Designing a minibinder against a phosphoenolpyruvate-utilizing N-terminal domain

The target is a phosphoenolpyruvate-utilizing N-terminal domain-containing protein from Gammaproteobacteria.

Target sequence: SAASNVFKRQVQAKSTLTVEEEQDRLRQAIDFTLLDLMTLTAKAEASGLDDMAAIFSGHHTLLDDPELLAAASELLQHEHCTAEYAWQQVLKEPSQQYQ

Starting binder sequence: EEEEEEEEEEEEEDLTIKYIKELEELEQGYLILLFIRPLIEQQIEEADEESKEELEAYQKNIKEKMKAYLKAIKRIIKILKKLK

The two are predicted to dock like this:
């Protein structure tokens, strides 16, 4: 299913880039995604799709969390993983205890 | 009769819980794809010609999946509203 396809991409965690390069990729992706979420929220509001707007706004708040960014950056440093992997791991943070 | 009503209420509650969990998974999957998309765009800009075609096919696949996620999310929201 769709979740399976995303996880196949995630399994290849080790990066051939430097930790600094991966951290730059992480910051850029977060910044770009925050702008996209603002646009998606505005479009949903303009279309009267309040439930969708609430989802996008919630995602914006989650992504704008400095603790989440710090956790992803720390994981990058510790494991030398890709930005994609680090983000996926910290996004699951509340449920990542005993899997 | 009364027993039948109770069973019907339990089935609706089970369906609601099922769809709420499915919605949460879809929302998380969509956010992951939103995050990955700019990384792929950067890779395409930096790719040599040999790699570029493969990356563009992957980008197209991601965009198609994002559309499917949004469609599924909208459908689940509609179902949840009817269960109320």
């Amino acid at each position: 299913s769709a979740a399976s396809n995303v996880f196949k991409r995630q399994v290849q965690a080790k990066s051939t880039l430097t930790v600094e390069e991966e951290q730059d990729r992480l910051r850029q992706a977060i910044d770009f995604t925050l702008l996209d979420l603002m646009t998606l929220t505005a479009k949903a509001e303009a279309s009267g799709l309040d439930d969708m707007a609430a989802i996008f706004s919630g995602h914006h708040t989650l992504l704008d969390d400095p603790e989440l960014l710090a956790a992803a950056s720390e994981l990058l440093q510790h494991e030398h993983c890709t930005a994609e992997y680090a983000w996926q791991q910290v996004l699951k943070e509340p449920s990542q205890q005993y899997q | 009769e009364e027993e039948e009503e109770e069973e019907e209420e339990e089935e609706e509650e089970d369906l609601t819980i099922k769809y709420i969990k499915e919605l949460e998974e879809l929302e998380q999957g969509y956010l992951i794809l939103l995050f990955i998309r700019p990384l792929i765009e950067q890779q395409i800009e930096e790719a040599d010609e040999e790699s570029k075609e493969e990356l563009e096919a992957y980008q197209k696949n991601i965009k198609e999946k994002m559309k499917a996620y949004l469609k599924a999310i909208k459908r689940i929201i509609k179902i949840l509203k009817k269960l109320k």

All structures here are computed, and every effect on binding is a model's judgment of the predicted interface, not a measurement.

The first variant changes binder Tyr69 to Leu, in the second helix, where the tyrosine has no steady contact with the target. It comes out behind in the prediction, and the starting design remains the running best. Leucine makes no steady contact either, so the interface does not explain the loss. The ring may help support the binder's own fold.

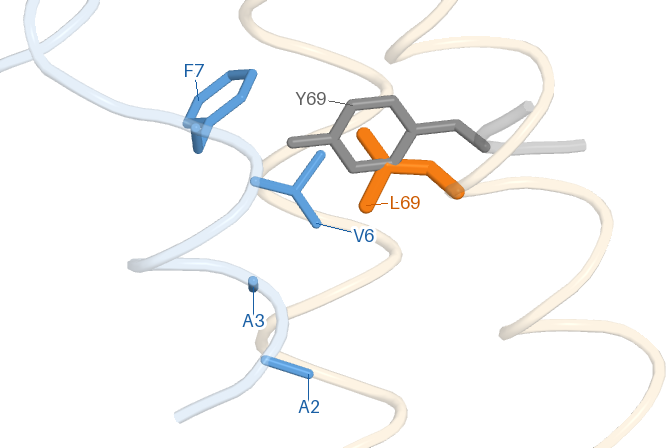
Tyr69 to Leu near target Val6 and Phe7, with the old side chain gray, the new one orange and target residues blue. Throughout, dashed lines are the polar contacts of just the one model drawn; some don't hold up in repeat predictions, and the text doesn't count them.

Binder Leu39, in the first helix, lies against target Arg25, Ala29 and Glu84. Mutating Leu39 to Tyr is predicted to be very damaging, and the variant is dropped. The model cannot place this binder with confidence, so there are no new contacts to read. A plausible inference is that the long, rigid ring does not fit the space leucine occupies.

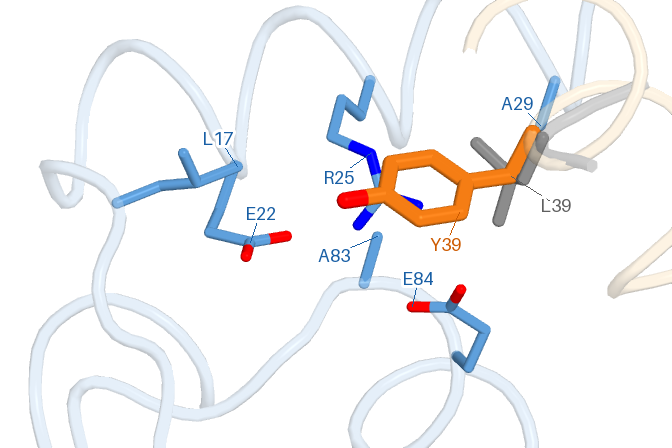
Leu39 to Tyr, laid onto the earlier design's pose, with target Arg25, Ala29 and Glu84.

Next comes Leu34 to Phe, also in the binder's first helix, where leucine meets target Thr33, Leu37 and Leu40. The result is a large predicted loss, and leucine stays. Phenylalanine keeps those partners and adds target Asp36, and contacts appear elsewhere too. More contact is not necessarily a better fit: the ring may crowd the site or bring a nonpolar face against a charge that prefers water.

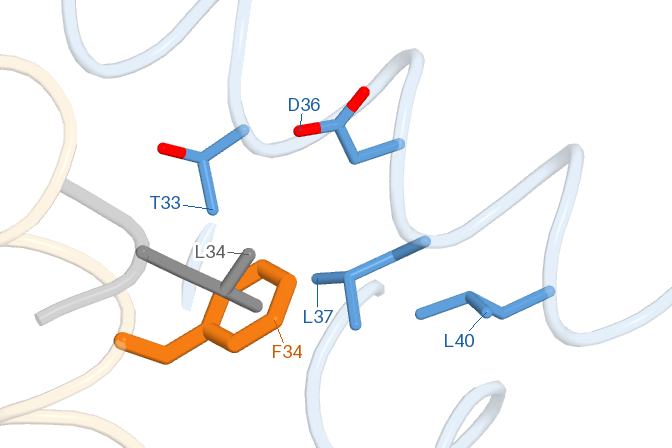
Leu34 to Phe with target Thr33, Asp36, Leu37 and Leu40.

One variant combines Phe35 to Trp with Tyr69 to Val. Binder Phe35 sits among target Leu26, Ala29, Ile30 and Trp87, while Tyr69 has no steady partner. The pair comes out far behind in the prediction and is discarded. No reliable binding arrangement emerges. Tryptophan may be too bulky, but replacing Tyr69 was already costly once, so the blame cannot be assigned.

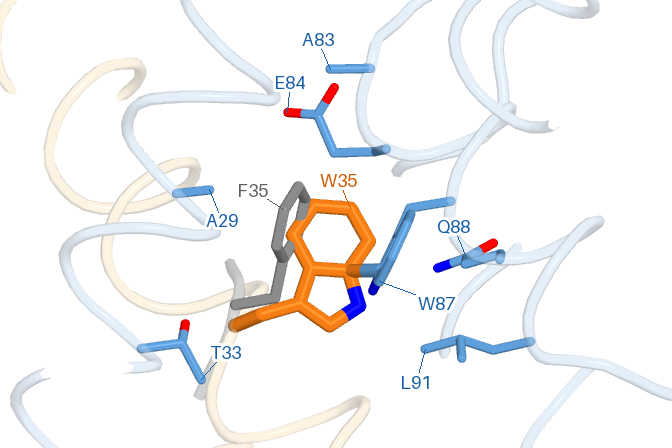
Phe35 to Trp with target Ala29, Thr33 and Trp87.

Binder Pro38 rests against target Ala29 and Phe32 from within the first helix. Changing Pro38 to Arg is predicted to be advantageous, and this variant becomes the running best. Arginine keeps the contact with Phe32 and forms a salt bridge with target Asp36, already a partner of binder Arg37. Binder Gln42 also gains a hydrogen bond to target Gln28. The charge pairing probably helps, as may removing a proline, which cannot donate the backbone hydrogen bond a regular helix needs.

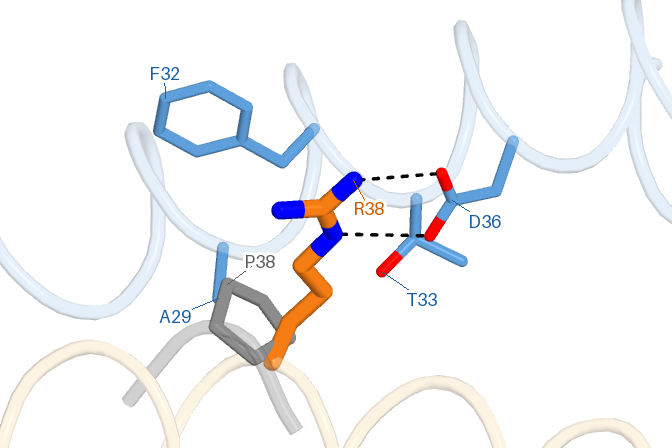
Pro38 to Arg with target Ala29, Phe32 and Asp36.

On that background, Tyr30 to Phe is tried with Ile36 to Phe. Binder Tyr30 touches target Phe56, and binder Ile36 touches target Gln88. Together they give a predicted gain, and both enter the running best. Phe30 now reaches target Leu40 as well as Phe56, while Phe36 stays against Gln88. Shedding the hydroxyl may suit the nonpolar patch around position 30, although neither mutation is tested alone.

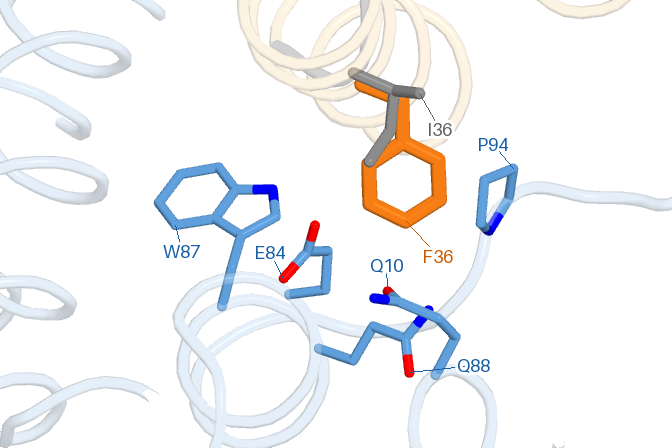
Ile36 to Phe with target Glu84, Trp87 and Gln88.

Glu27 to Ala shortens a binder residue that leans on target Ile55 and makes a backbone hydrogen bond with target His59. The mutation is predicted to be tolerated, and the running best is unchanged. Alanine loses Ile55 but keeps the hydrogen bond, suggesting that the glutamate side chain contributes little.

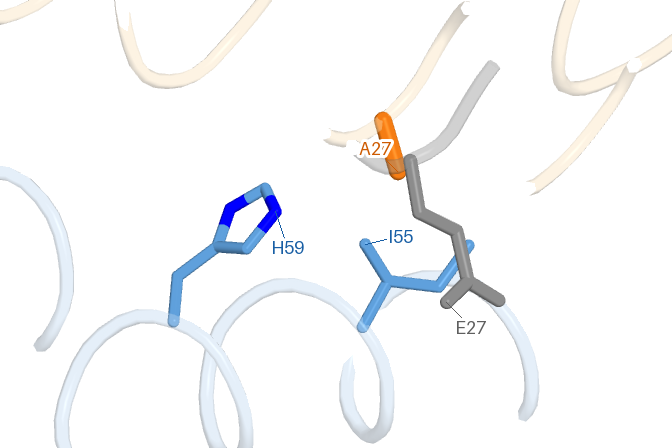
Glu27 to Ala with target Ile55 and His59.

Phe35 to Val replaces the binder ring that sits among target Leu26, Ala29, Ile30 and Trp87. This variant comes out ahead in the prediction and takes over as the running best. Valine retains Trp87 and otherwise touches target Thr33 and Leu63. Nearby, binder Leu31 reaches target Leu62, and backbone hydrogen bonds link binder Ile32 with target Trp87 and binder Leu39 with target Arg25. The smaller side chain probably lets the helix settle more snugly, a reading consistent with the earlier tryptophan variant.

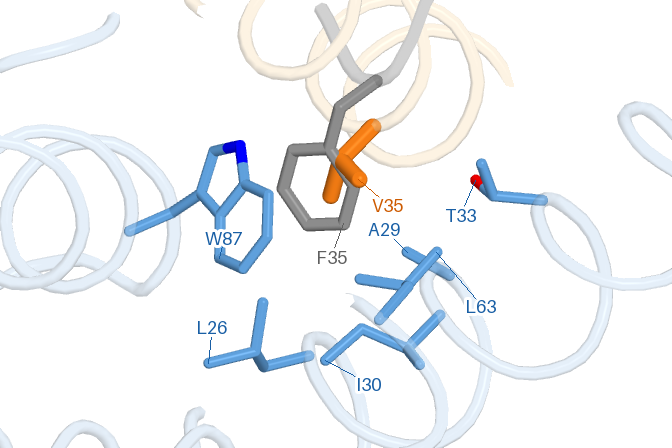
Phe35 to Val with target Leu26, Ala29, Ile30, Thr33, Leu63 and Trp87.

Arg37 to Asn is then paired with Leu39 to Met. Binder Arg37 forms a salt bridge with target Asp36, and Leu39 now nestles among target Arg25, Leu26, Ala29, Ala83 and Glu84. The prediction is a loss, so neither is kept. Asparagine finds no steady partner, methionine gives up Arg25 and Leu26, and binder Gln42 loses its hydrogen bonds to Arg25. Either the missing charge pair or the altered fit at position 39 could be responsible.

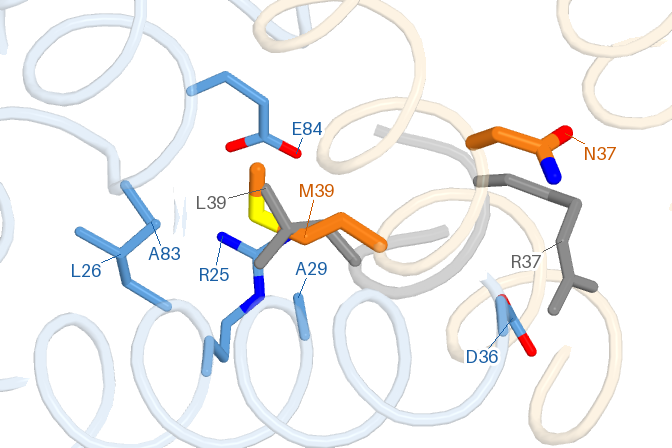
Leu39 to Met and Arg37 to Asn with target Arg25, Leu26, Ala29 and Asp36.

In the second helix, binder Glu54 forms a salt bridge with target Arg9. Mutating Glu54 to His makes no clear difference in the prediction and is not adopted. Histidine has no steady target contact, so the bridge appears dispensable. Charge pairs exposed to water often add little, because water solvates the separate charges well.

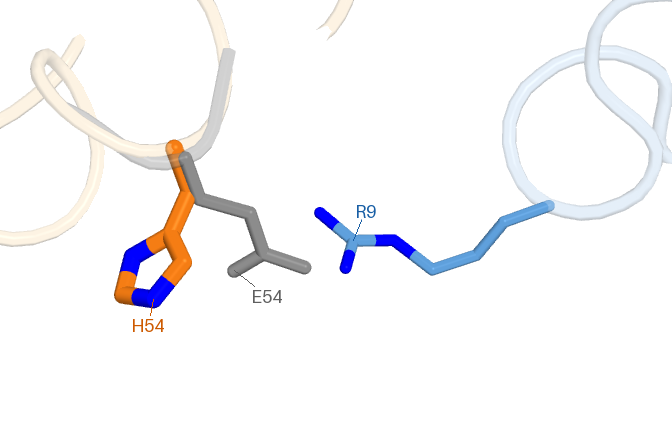
Glu54 to His with target Arg9.

Another variant joins Val35 to Phe with Leu39 to Arg. Binder Val35 touches target Thr33, Leu63 and Trp87, and Leu39 occupies its site between target Arg25 and Glu84. The combination is predicted to be severely damaging and is set aside. The restored ring meets target Ala29, Glu84 and Trp87, while Arg39 touches only Arg25, bringing positive charges close together. Both mutations probably contribute, since one undoes an earlier predicted gain and the other trades nonpolar packing for likely repulsion.

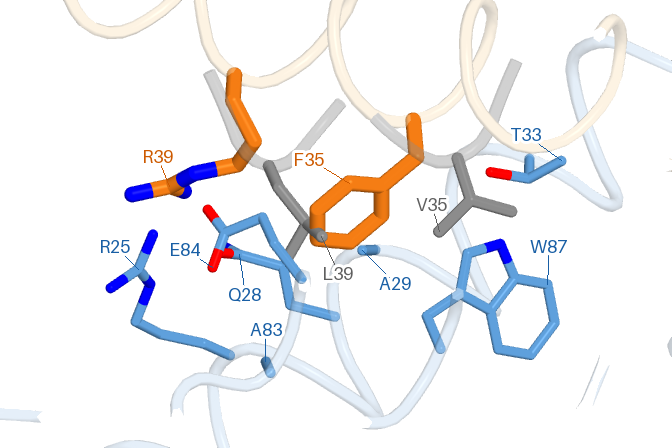
Val35 to Phe and Leu39 to Arg with target Arg25, Ala29, Glu84 and Trp87.

Phe30 to Gln comes with Lys65 to Ile. Binder Phe30 lies against target Leu40 and Phe56, and Lys65, in the second helix, against target Phe7. The variant comes out level in the prediction, and the running best stands. Gln30 shifts to target His59 and Ile65 to target Ala2, while backbone hydrogen bonds rearrange along the first helix. A ring at position 30 seems not to be essential, though one mutation could be offsetting the other.

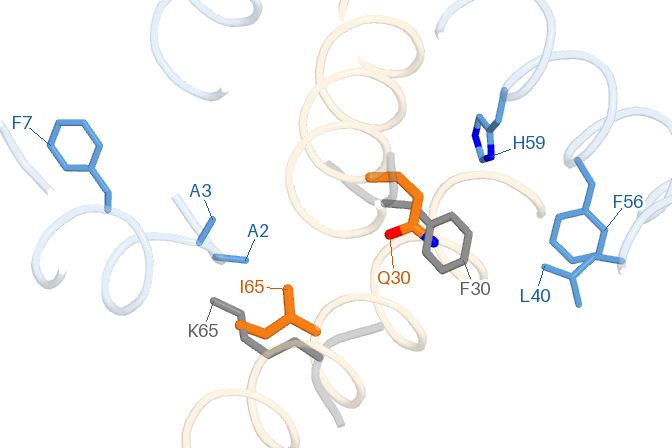
Lys65 to Ile and Phe30 to Gln with target Ala2, Phe7, Leu40, Phe56 and His59.

Glu27 to Gly is tested alongside Phe36 to Gln. Binder Glu27 contacts target Ile55 and His59, and in the current running best Phe36 touches target Phe7, Val11 and Glu84. The pair is predicted to be tolerated but is not carried forward. Glycine preserves the backbone hydrogen bond with His59, and glutamine hydrogen bonds to the backbone of Glu84. That polar contact may make up for the lost aromatic packing.

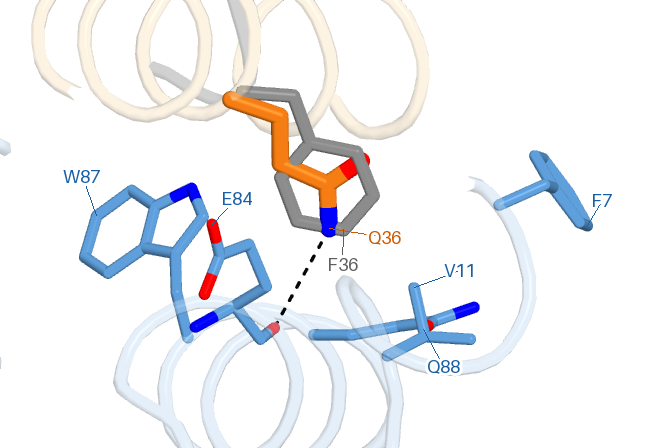
Phe36 to Gln with target Phe7, Val11 and Glu84.

Binder Leu33 also touches target Phe7. With Leu33 to Ala there is neither a predicted gain nor a predicted loss, and leucine is retained. Alanine makes no steady contact, and binder Lys65 loses Phe7 as well. This part of the target apparently asks little of either residue.

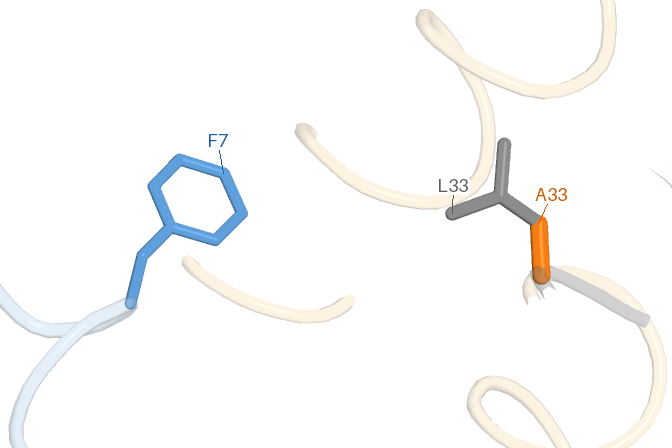
Leu33 to Ala with target Phe7.

Leu39 to Tyr is tried again, now with Lys74 to His. Binder Leu39 contacts target Arg25, Leu26, Ala29, Ala83 and Glu84, while Lys74, in the second helix, rests on target Met52. The variant falls far behind in the prediction and is dropped. Tyrosine still touches Arg25, Ala83 and Glu84 but loses Leu26, Ala29 and the backbone hydrogen bond with Arg25. Histidine has no steady partner. Tyrosine is the likelier cause, given its large predicted cost alone, perhaps because it cannot tuck in as leucine does.

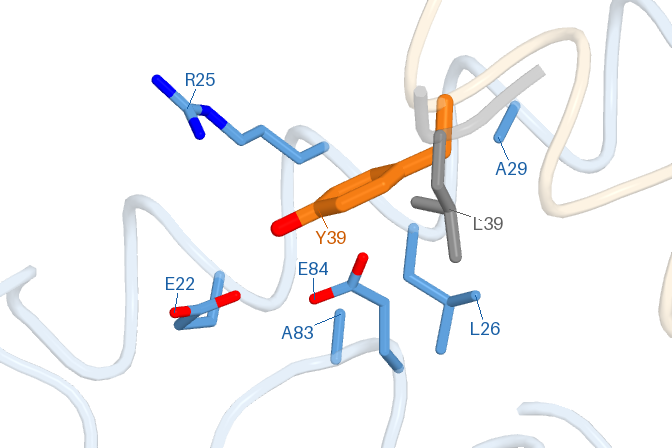
Leu39 to Tyr with target Arg25, Leu26, Ala29, Ala83 and Glu84.

Glu27 to Ile puts a branched nonpolar side chain at the binder position beside target Ile55 and His59. The prediction is essentially unchanged, and glutamate stays. Isoleucine lies against His59 and keeps the backbone hydrogen bond, while neighboring binder residues swap some partners. Taken with alanine and glycine, this suggests that position 27 is largely indifferent to its side chain.

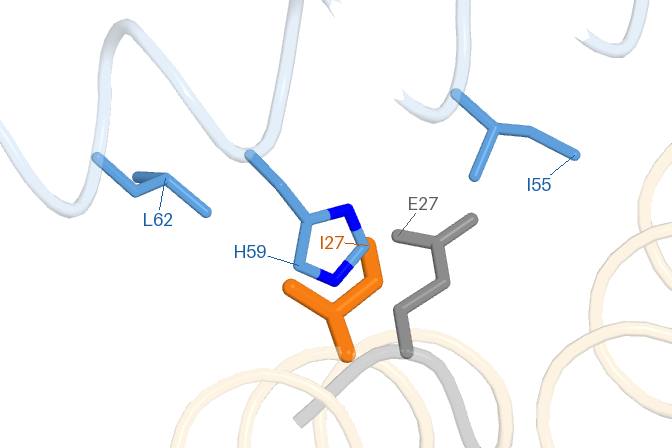
Glu27 to Ile with target Ile55, His59 and Leu62.

Gln28 to Asn is combined with Tyr58 to Lys. Binder Gln28 hydrogen bonds to the backbone of target Leu91, and Tyr58, in the second helix, covers target Val6, Phe7 and Gln10. These mutations are predicted to be tolerated, leaving the running best as it is. The shorter amide keeps the hydrogen bond and also lies against Leu91, whereas lysine only grazes Gln10. The tyrosine's packing seems to matter little, unless asparagine compensates for it.

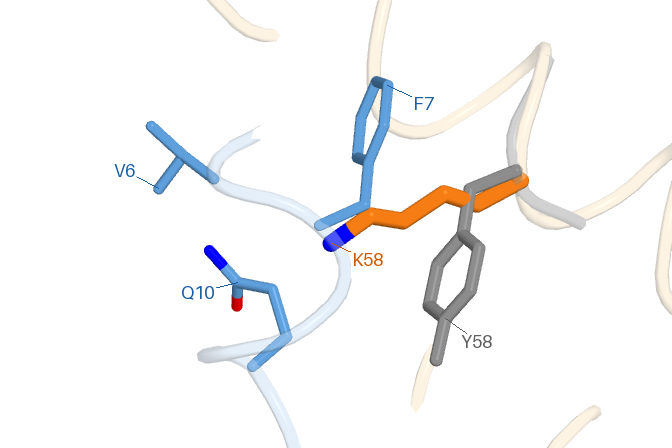
Tyr58 to Lys with target Val6, Phe7 and Gln10.

Binder Gln42 lies along target Arg25 and hydrogen bonds to both its side chain and its backbone. Changing Gln42 to Arg comes out about even in the prediction and is not kept. Arginine makes no steady contact, and binder Gln43 loses a hydrogen bond to target Glu84. These polar links appear optional. Unlike Arg39, this arginine may be free to turn away from the target's positive charge.

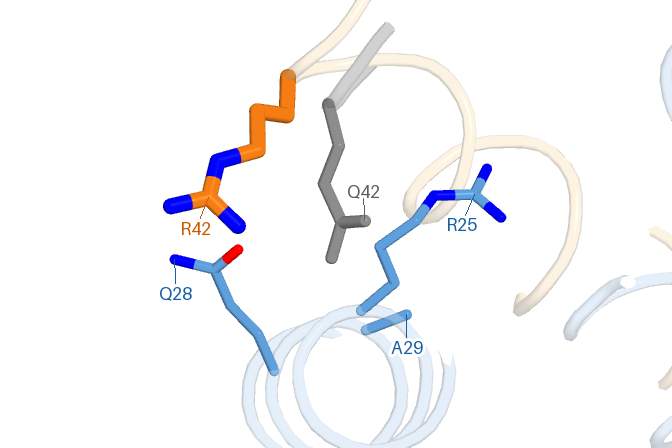
Gln42 to Arg with target Arg25, Gln28 and Ala29.

The best design overall carries Pro38 to Arg, Tyr30 to Phe, Ile36 to Phe and Phe35 to Val. It comes out far ahead of the starting design in the prediction, and its interface is modelled with confidence.

Final binder sequence: EEEEEEEEEEEEEDLTIKYIKELEELEQGFLILLVFRRLIEQQIEEADEESKEELEAYQKNIKEKMKAYLKAIKRIIKILKKLK

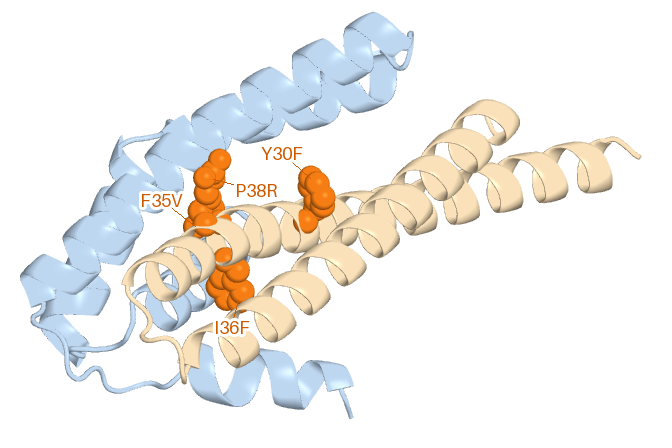
The final complex, with the target pale blue, the binder pale orange and the side chains that differ from the start as orange spheres.

For this target, the predictions favor an interface carried by the binder's first helix, with modestly sized nonpolar side chains at its most sensitive positions. These are leucine at 34 against target Thr33, Leu37 and Leu40, valine at 35 against target Thr33, Leu63 and Trp87, and leucine at 39 among target Arg25, Leu26, Ala29, Ala83 and Glu84. They also favor arginine in place of proline at 38, facing target Asp36. Arg37 shares that partner and is worth keeping, although its role is never isolated. Phenylalanines at 30 and 36 help as a pair, yet each can give way to glutamine in a variant predicted to be neutral.

Binder positions 27, 33, 42 and 54 accept the substitutions tried, as do 28, 58 and 65 in combinations, so a visible hydrogen bond or salt bridge need not be important. The predictions argue against aromatic rings at 34, 35 and 39, against a positive charge at 39 beside target Arg25, and against replacing Tyr69, even though it has no steady contact with the target.